Engineer: The surface this nanobody covers on Tersicoccus shikimate kinase spans helices, a strand edge and nearby loops.

The target sequence is: MRRHPPAPPAALLKPVVIIGPMAAGKSFLGMWMADLFGYTFIDADQVIVSRHGSIQEIFIEQGEERFRELERQTICDLLGEHRLPPHDVHANAAGADSGALILSVGGGAPMNPAVAHALAQTVVVYLQTDLDTVLPRISGSFTRPMLRPDPRRRWSELYEQRRPTFERLADITLDVPGRPIHDIAIELNNRLLHWEENA

The starting nanobody is: QVQLQESGGGLVQAGGSLRLSCAASGSTSGLFAMGWYRQAPGKQRELVAHSLNDGYIYYADSVKGRFTISRDNAKNTVYLQMNSLKPEDTAVYYCNAKAMGRNYRVESYWGQGTQVTVSS

Co-folded model of the target and the binder:
């Protein structure tokens, strides 16, 4: 593969964190960024799942307060209050040190003050969307506990409550409605490559 | 390592249907997402549909209402039912799977692709 982009700017050396409402496509964007441009992608919800089991079961068996503590702990650990999982420092030839970190977090995570404080030291990317865009994604046979019993109404209520926080924290805002994920990923990569010039 | 095997492609007339299958084998315990991308000649690869373990499903706008993704998690298999096919759906369709790898990094695995050709 030919090298095309220059060395990453300072913003690409900081974690990039994707925030936004449930079903906005945060994890899909992160996966796409990794596939197209070589970013390292971590999904904080999947780290919680790998360590503690399904989020739905945690809500049912241990309650939301417990989930929010696991969520806070996981995100803060991944962002550098603990060492990120060690990379083999002797695996230079395999490209193991490539790509800035992109982390996706759950829609409620930025509402926790400790998480919000940690995000202030990252590049925060807010995926802005609307109910019409997400409705097919949340109406299936499987829904998140936070959306019960009426996913349409509950999603909208949560988003209206959370939108001011997302907007306040965002360094980069991306509009999702009507756009293929490929176009969104290209825009994000371009803005990250020029992050230092825009700061 | 995860290996992906697609099947079900072929030639079909416009308005017809095809069903793609993709079976994952190897170290499949960490899979949390499976889906389909496609690439037409001279175009960039595009996401068609993706299904996460928690049940969330994403479709590209160009296929909504015509394509349906489903998963059989016990068999680590994803399906794409493609109805009302159009010539612009002609592409190589690639199965994609996402798994958490070492150090919590999400890794992608790709199939070899299956050709879908829709004749007018």
């Amino acid at each position: 593969m030919r090298r095309h982009p220059p060395a990453p700017p300072a913003a690409l050396l900081k974690p990039v964190v994707i925030i936004g409402p449930m079903a906005a496509g945060k994890s899909f964007l992160g996966m796409w960024m990794a596939d197209l441009f070589g970013y390292t992608f971590i999904d904080a919800d999947q780290v919680i799942v790998s360590r503690h089991g399904s989020i739905q079961e945690i809500f049912i068996e241990q309650g939301e307060e417990r989930f929010r503590e696991l969520e806070r702990q996981t995100i803060c650990d991944l962002l550098g209050e603990h060492r990120l999982p060690p990379h083999d420092v002797h695996a230079n030839a395999a490209g193991a040190d490539s790509g800035a970190l992109i982390l996706s977090v759950g829609g409620g995570a930025p509402m926790n003050p400790a998480v919000a404080h940690a995000l202030a030291q990252t590049v925060v990317v807010y995926l802005q969307t609307d109910l019409d865009t997400v409705l097919p994604r949340i109406s299936g046979s499987f829904t998140r506990p936070m959306l019960r019993p009426d996913p349409r109404r509950r999603w909208s209520e949560l988003y209206e409550q959370r939108r001011p926080t997302f907007e306040r924290l965002a360094d980069i805002t991306l509009d999702v409605p009507g756009r293929p994920i490929h176009d969104i990923a290209i825009e994000l990569n371009n803005r990250l490559l020029h992050w230092e010039e825009n700061a | 390592q995860v290996q992906l095997q697609e099947s079900g492609g072929g030639l079909v007339q416009a308005g017809g249907s095809l069903r793609l299958s993709c079976a994952a084998s190897g170290s499949t315990s960490g899979l949390f997402a499976m889906g389909w991308y496609r690439q037409a000649p001279g175009k960039q690869r595009e996401l068609v549909a993706h299904s996460l373990n928690d049940g969330y499903i994403y479709y590209a706008d160009s296929v909504k209402g015509r394509f349906t993704i489903s998963r059989d998690n016990a068999k680590n298999t994803v399906y794409l039912q493609m109805n009302s096919l159009k010539p612009e759906d002609t592409a190589v369709y690639y199965c994609n799977a996402k798994a958490m790898g070492r150090n919590y990094r999400v890794e992608s695995y790709w199939g070899q692709g299956t050709q879908v050709t829709v004749s007018s």

What holds them together?

Analyst: All structures and binding changes here are computed predictions, not measurements. With each chain numbered sequentially, CDR2 lies against target Phe28, CDR1 meets target Met31 and Gln46, and the framework covers target Trp32. CDR3 reaches target Asp35 and Val47, and its Val106 pairs backbone to backbone with target Phe41.

Engineer: What happens with Gly55Lys and Arg105Trp in the binder?

Analyst: Predicted binding is far weaker, so the starting design stays. Gly55 in CDR2 grazes target Phe142, and Arg105 in CDR3 rests on target Thr40. The mutant has no reliable placement, so its contacts cannot explain the loss.

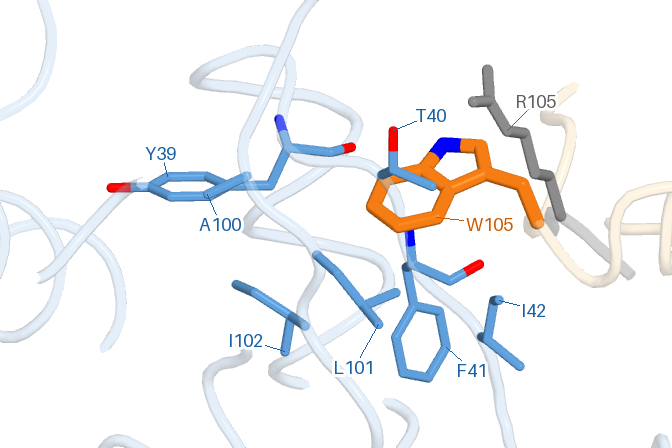
Arg105Trp is overlaid on the earlier pose near target Thr40 and Phe41, with the old side chain gray, the new one orange and target residues blue. Dashes in these pictures mark polar contacts in a single prediction; only those that persist from model to model count as bonds in the text.

Engineer: And Lys98Tyr with Tyr104Asn, both in CDR3?

Analyst: The modelled interaction gets much stronger, making this the best design so far. Tyr98 keeps lysine's packing against target Met31 and replaces the salt bridge to Asp35 with a hydrogen bond. Asn104 gives up a hydrogen bond to target Arg51 but touches Ile42 as well as Val47. A ring bearing a hydroxyl may suit the neighbouring methionine and acid, though neither change is isolated.

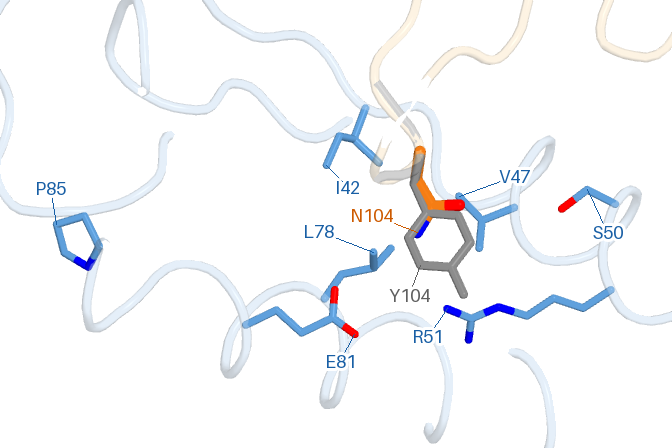
Tyr104Asn is shown with target Ile42, Val47 and Arg51.

Engineer: What does Ile57Thr do on that background?

Analyst: It is predicted to be tolerated, without benefit, and is not kept. This CDR2 position loses its backbone hydrogen bond to target Arg137, suggesting that the bond contributes little.

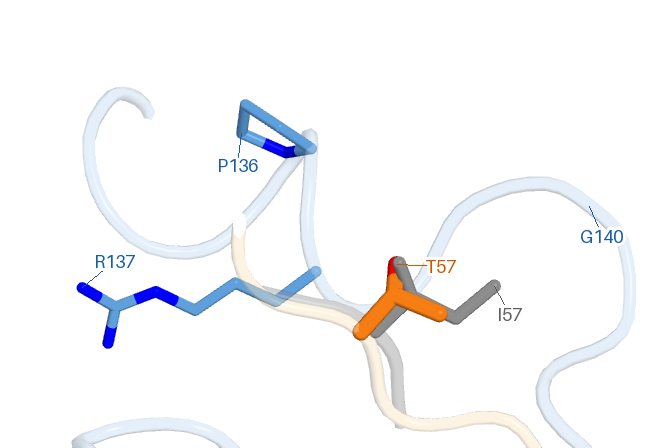
Ile57Thr is shown beside target Pro136 and Arg137.

Engineer: How about His50Tyr and Gly55Phe in CDR2?

Analyst: Predicted binding is about the same, so neither is adopted. Tyr50 lies against target Phe28 as histidine does. Where glycine only brushes target Arg137, Phe55 meets target Arg144 and makes a backbone hydrogen bond to Ser141, for no net gain.

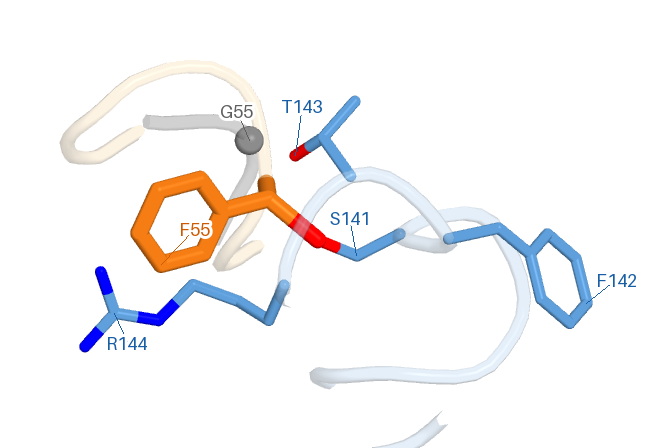
Gly55Phe is shown with target Ser141 and Arg144.

Engineer: And Asn104Trp with Ser108Arg?

Analyst: This CDR3 pair is expected to reduce affinity sharply and is dropped. Trp104 adds contacts with target Ser50 and Arg51, while Arg108 turns serine's hydrogen bond to target Asp35 into a salt bridge. But the binder shifts, losing the hydrogen bond from its Tyr37 to target Trp32. The extra bulk may displace it.

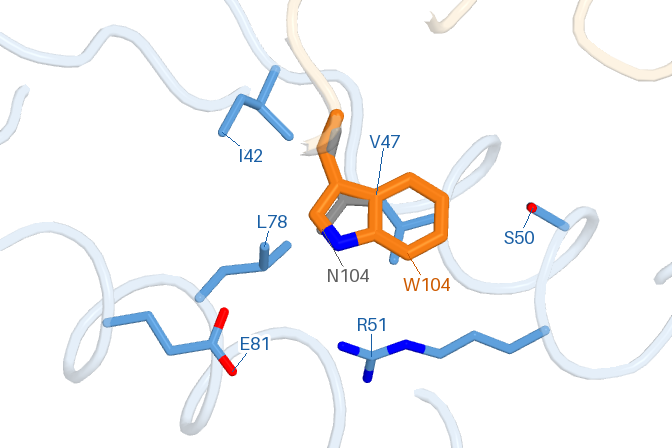
Asn104Trp appears among target Ile42, Val47, Ser50 and Arg51.

Engineer: What of Met100Gln and Ser108His?

Analyst: The modelled interaction gets much weaker, and both are discarded. In CDR3, Met100 touches target Gln46 and Val47, whereas glutamine reaches only Val47. His108 loses the bond to target Asp35, and binder Tyr37 leaves target Trp32 as the pose moves. Either change could be responsible.

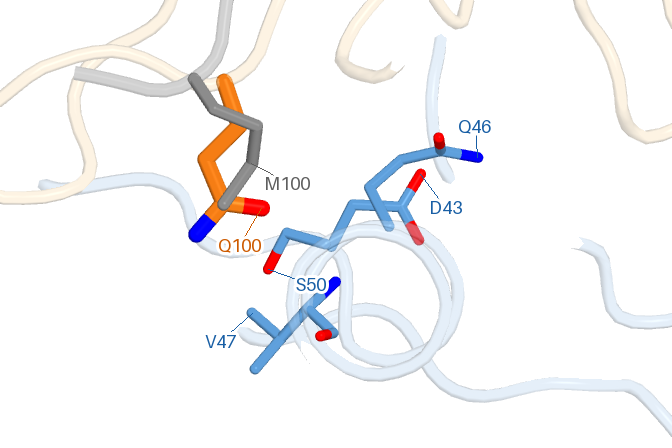
Met100Gln is shown with target Gln46 and Val47.

Engineer: How do His50Val and Arg105Met fare?

Analyst: Predicted binding is weaker, so they are not kept. Val50 still meets target Phe28, and Met105 still meets target Thr40, leaving the decline unexplained by contacts.

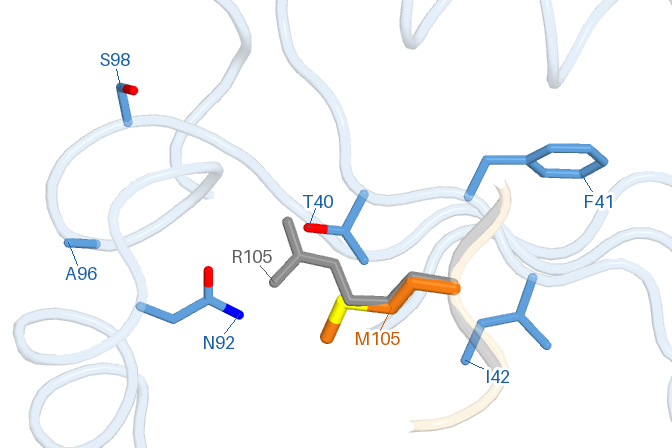
Arg105Met appears beside target Thr40, Phe41 and Ile42.

Engineer: And Ile57Met with Ser108Ile?

Analyst: They are predicted to be very damaging and are set aside. Met57 loses the backbone bond to target Arg137, and Ile108 has no hydroxyl to offer target Asp35. The binder shifts, and its Tyr37 parts from target Trp32. Since Ile57Thr loses the same backbone bond harmlessly, position 108 is the likelier cause.

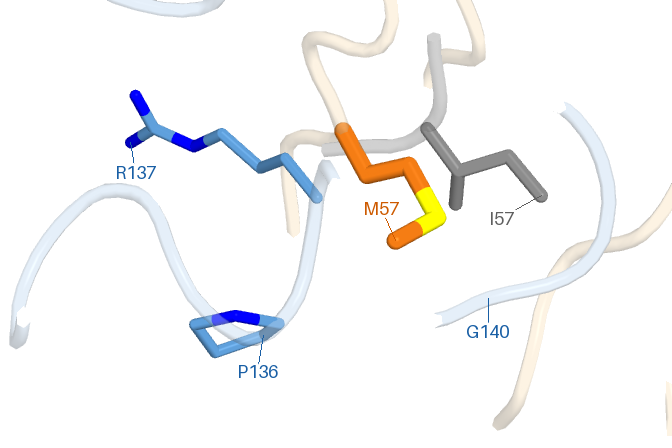
Ile57Met is shown with target Pro136 and Arg137.

Engineer: What about Arg102Tyr alone?

Analyst: Expected affinity is essentially unchanged, and arginine stays. Neither side chain at this CDR3 position holds a lasting contact with the target, which may explain the indifference.

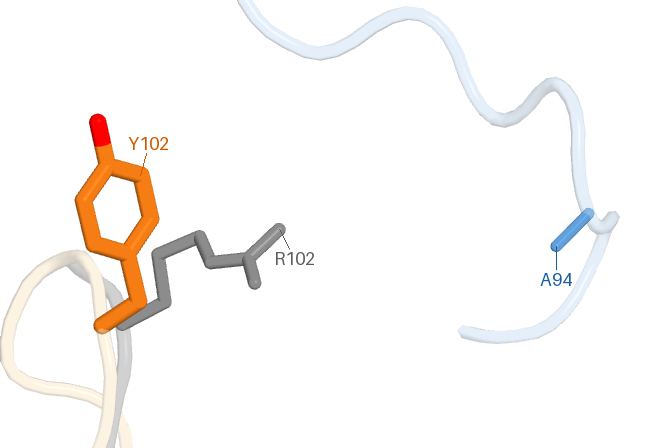
Arg102Tyr is shown with target Ala94.

Engineer: And Tyr58His with Tyr98Gln?

Analyst: Predicted binding is far weaker, so both tyrosines stay. Tyr58 in CDR2 rests against target Arg137, and Tyr98 engages target Met31 and Asp35. Their broad rings may help seat the binder, but the mutant's placement is too uncertain to tell.

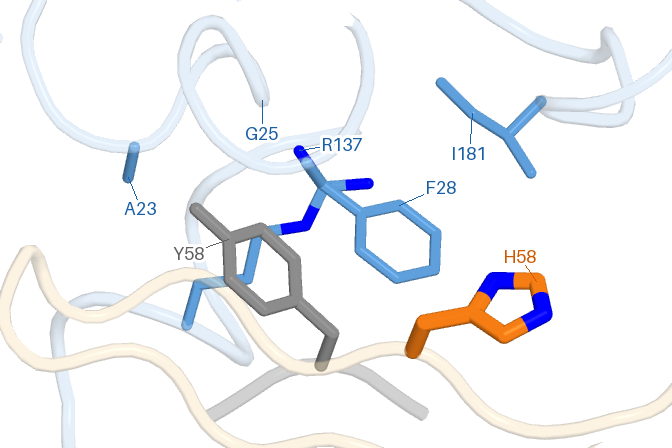
Tyr58His appears with target Phe28 and Arg137.

Engineer: What do Met100Phe and Asn104Tyr give?

Analyst: They are expected to reduce affinity greatly and are dropped. Phe100 keeps target Gln46 but loses Val47, while Tyr104 touches the same residues as asparagine. The pose shifts, breaking the backbone bond between binder Val106 and target Phe41. Two rigid rings near target Val47 may crowd the loop.

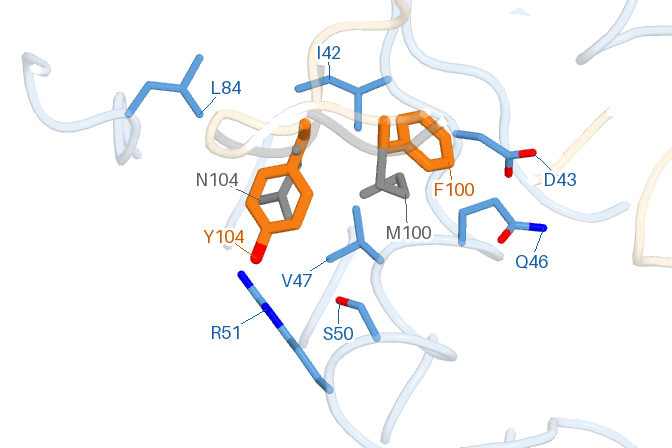
Asn104Tyr and Met100Phe are shown with target Ile42, Gln46 and Val47.

Engineer: How about Asp54Ala and Tyr58Gly?

Analyst: This CDR2 pair is predicted to be highly damaging and is not kept. Position 54 only skims the target loop around Phe142, before and after. Gly58 has no side chain to lay against target Arg137, which is plausibly the greater loss.

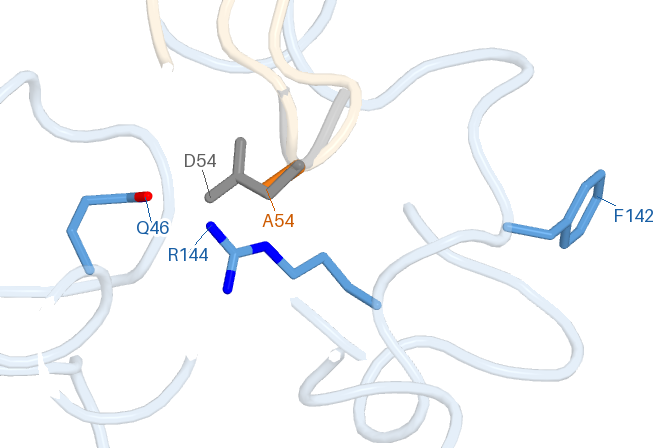
Asp54Ala appears near target Phe142 and Arg144.

Engineer: And Gly30Asn with Leu52Glu?

Analyst: Predicted binding is stronger, and this becomes the best design so far. Neither old residue holds a steady contact. Now Asn30 in CDR1 brushes target Ser50, and Glu52 in CDR2 hydrogen-bonds to the backbone of target Phe28. The binder resettles, its Asp54 bonding to the backbone of target Ala23 while its Tyr37 leaves target Trp32. The new polar contacts may help, but the credit cannot be divided.

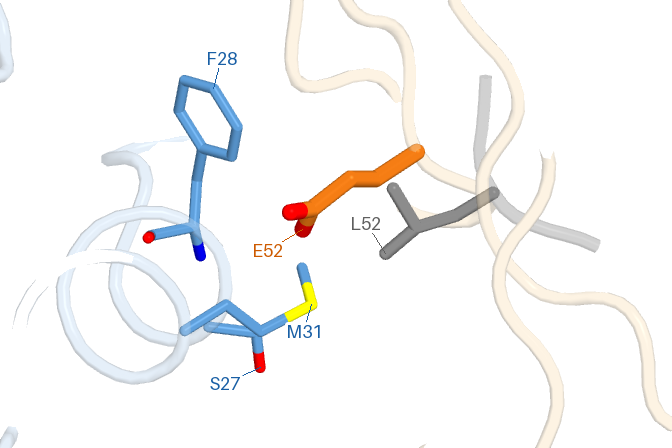
Leu52Glu is shown with target Ser27, Phe28 and Met31.

Engineer: What of Asp54Ile and Tyr98Met?

Analyst: The modelled interaction gets far weaker, so neither carries forward. Met98 preserves the packing against target Met31, but isoleucine's side chain cannot make aspartate's hydrogen bond to target Ala23. The pose moves and binder Glu52 loses its bond too, so CDR2 may be less well anchored.

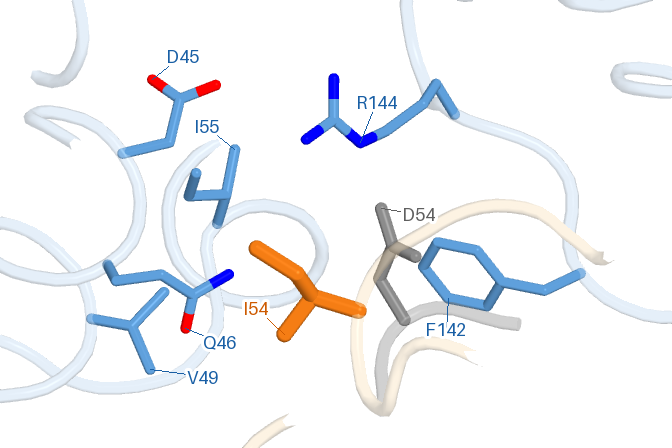
Asp54Ile is shown near target Phe142 and Arg144, with the old binder overlaid on the new pose.

Engineer: And Gly55Ser alone?

Analyst: It is expected to enhance affinity and joins the best design so far. Glycine grazes target Ala23, Arg137 and Phe142, and serine only Arg137. The binder shifts so that its Tyr37 regains target Trp32 and its His50 reaches target Met31, while its Glu52 and Asp54 lose their hydrogen bonds. Serine may act indirectly, by restricting the loop's shape.

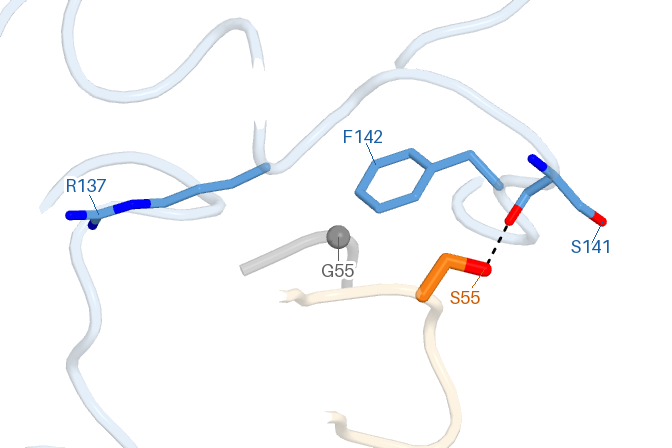
Gly55Ser appears with target Arg137, Ser141 and Phe142.

Engineer: How do Phe32Leu and His50Ile fare?

Analyst: Predicted binding is much weaker, and both are rejected. Leu32 in CDR1 keeps target Gln46 and Ile50 keeps target Phe28, but each loses target Met31. Binder Glu52 also comes close to target Asp43. Both lost packing and repulsion between the acids could contribute.

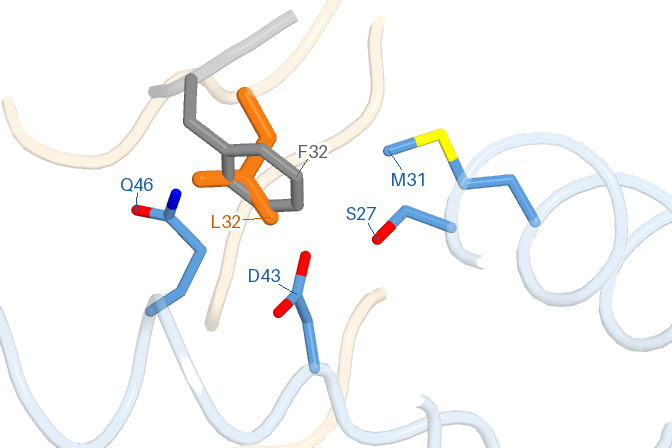
Phe32Leu is shown with target Met31, Asp43 and Gln46.

Engineer: And Ala33Gly with Tyr98Asp?

Analyst: They are predicted to be severely damaging and are left out. Ala33 in CDR1 only grazes target Met31, whereas Tyr98 lies against it and bonds to target Asp35. The mutant cannot be placed reliably, though swapping a ring for an acid beside another acid is a plausible cause.

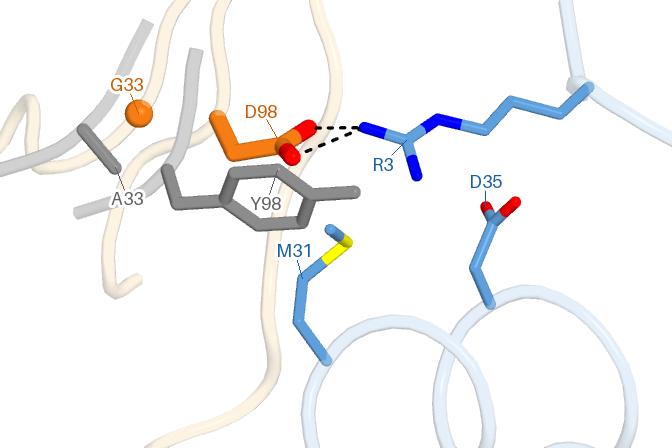
Tyr98Asp and Ala33Gly appear with target Met31 and Asp35.

Engineer: What about Tyr56Leu?

Analyst: The modelled interaction holds about level, and tyrosine stays. Leucine at this CDR2 position keeps target Ala23 but loses Arg137, so that second contact seems dispensable.

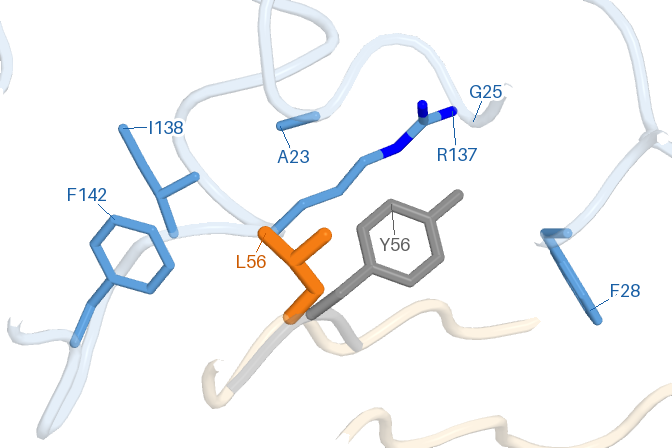
Tyr56Leu is shown with target Ala23 and Arg137.

Engineer: Which design is best overall?

Analyst: The one carrying Gly30Asn, Leu52Glu, Gly55Ser, Lys98Tyr and Tyr104Asn. Its predicted binding is far stronger than the starting design's, and its interface is modelled with confidence.

Its sequence is: QVQLQESGGGLVQAGGSLRLSCAASGSTSNLFAMGWYRQAPGKQRELVAHSENDSYIYYADSVKGRFTISRDNAKNTVYLQMNSLKPEDTAVYYCNAYAMGRNNRVESYWGQGTQVTVSS

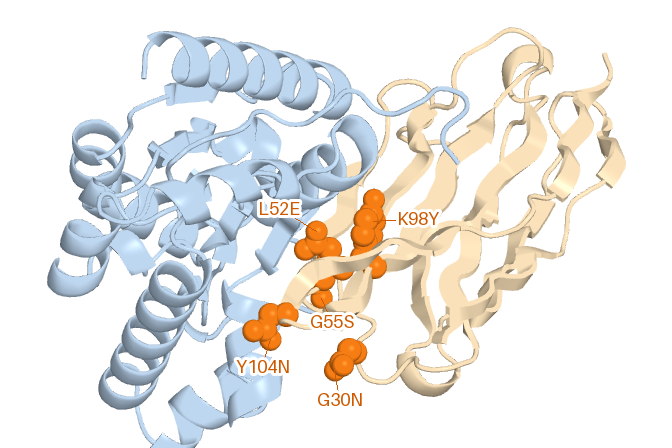
The whole final complex shows the target in pale blue, the binder in pale orange and side chains that differ from the start as orange spheres.

Engineer: What does this target want from a binder?

Analyst: The predictions favor rings around the target helix bearing Phe28, Met31, Trp32 and Asp35, supplied by binder Phe32, Tyr37, His50, Tyr58 and Tyr98. Target Asp35 appears to suit the hydroxyls of binder Tyr98 and the small Ser108. In CDR3, flexible Met100 and compact Asn104 cover target Val47, while Val106 pairs with the target strand. Serine is favored over glycine at binder position 55, and positions 56, 57 and 102 show some latitude.

The predictions argue against bulk at binder position 108, rings at both 100 and 104, aliphatic residues at 32 and 50, and losing tyrosine at 58 or 98. Those warnings come from paired changes, so each is an inference. Extra contacts are not enough if they unseat the rest of the interface.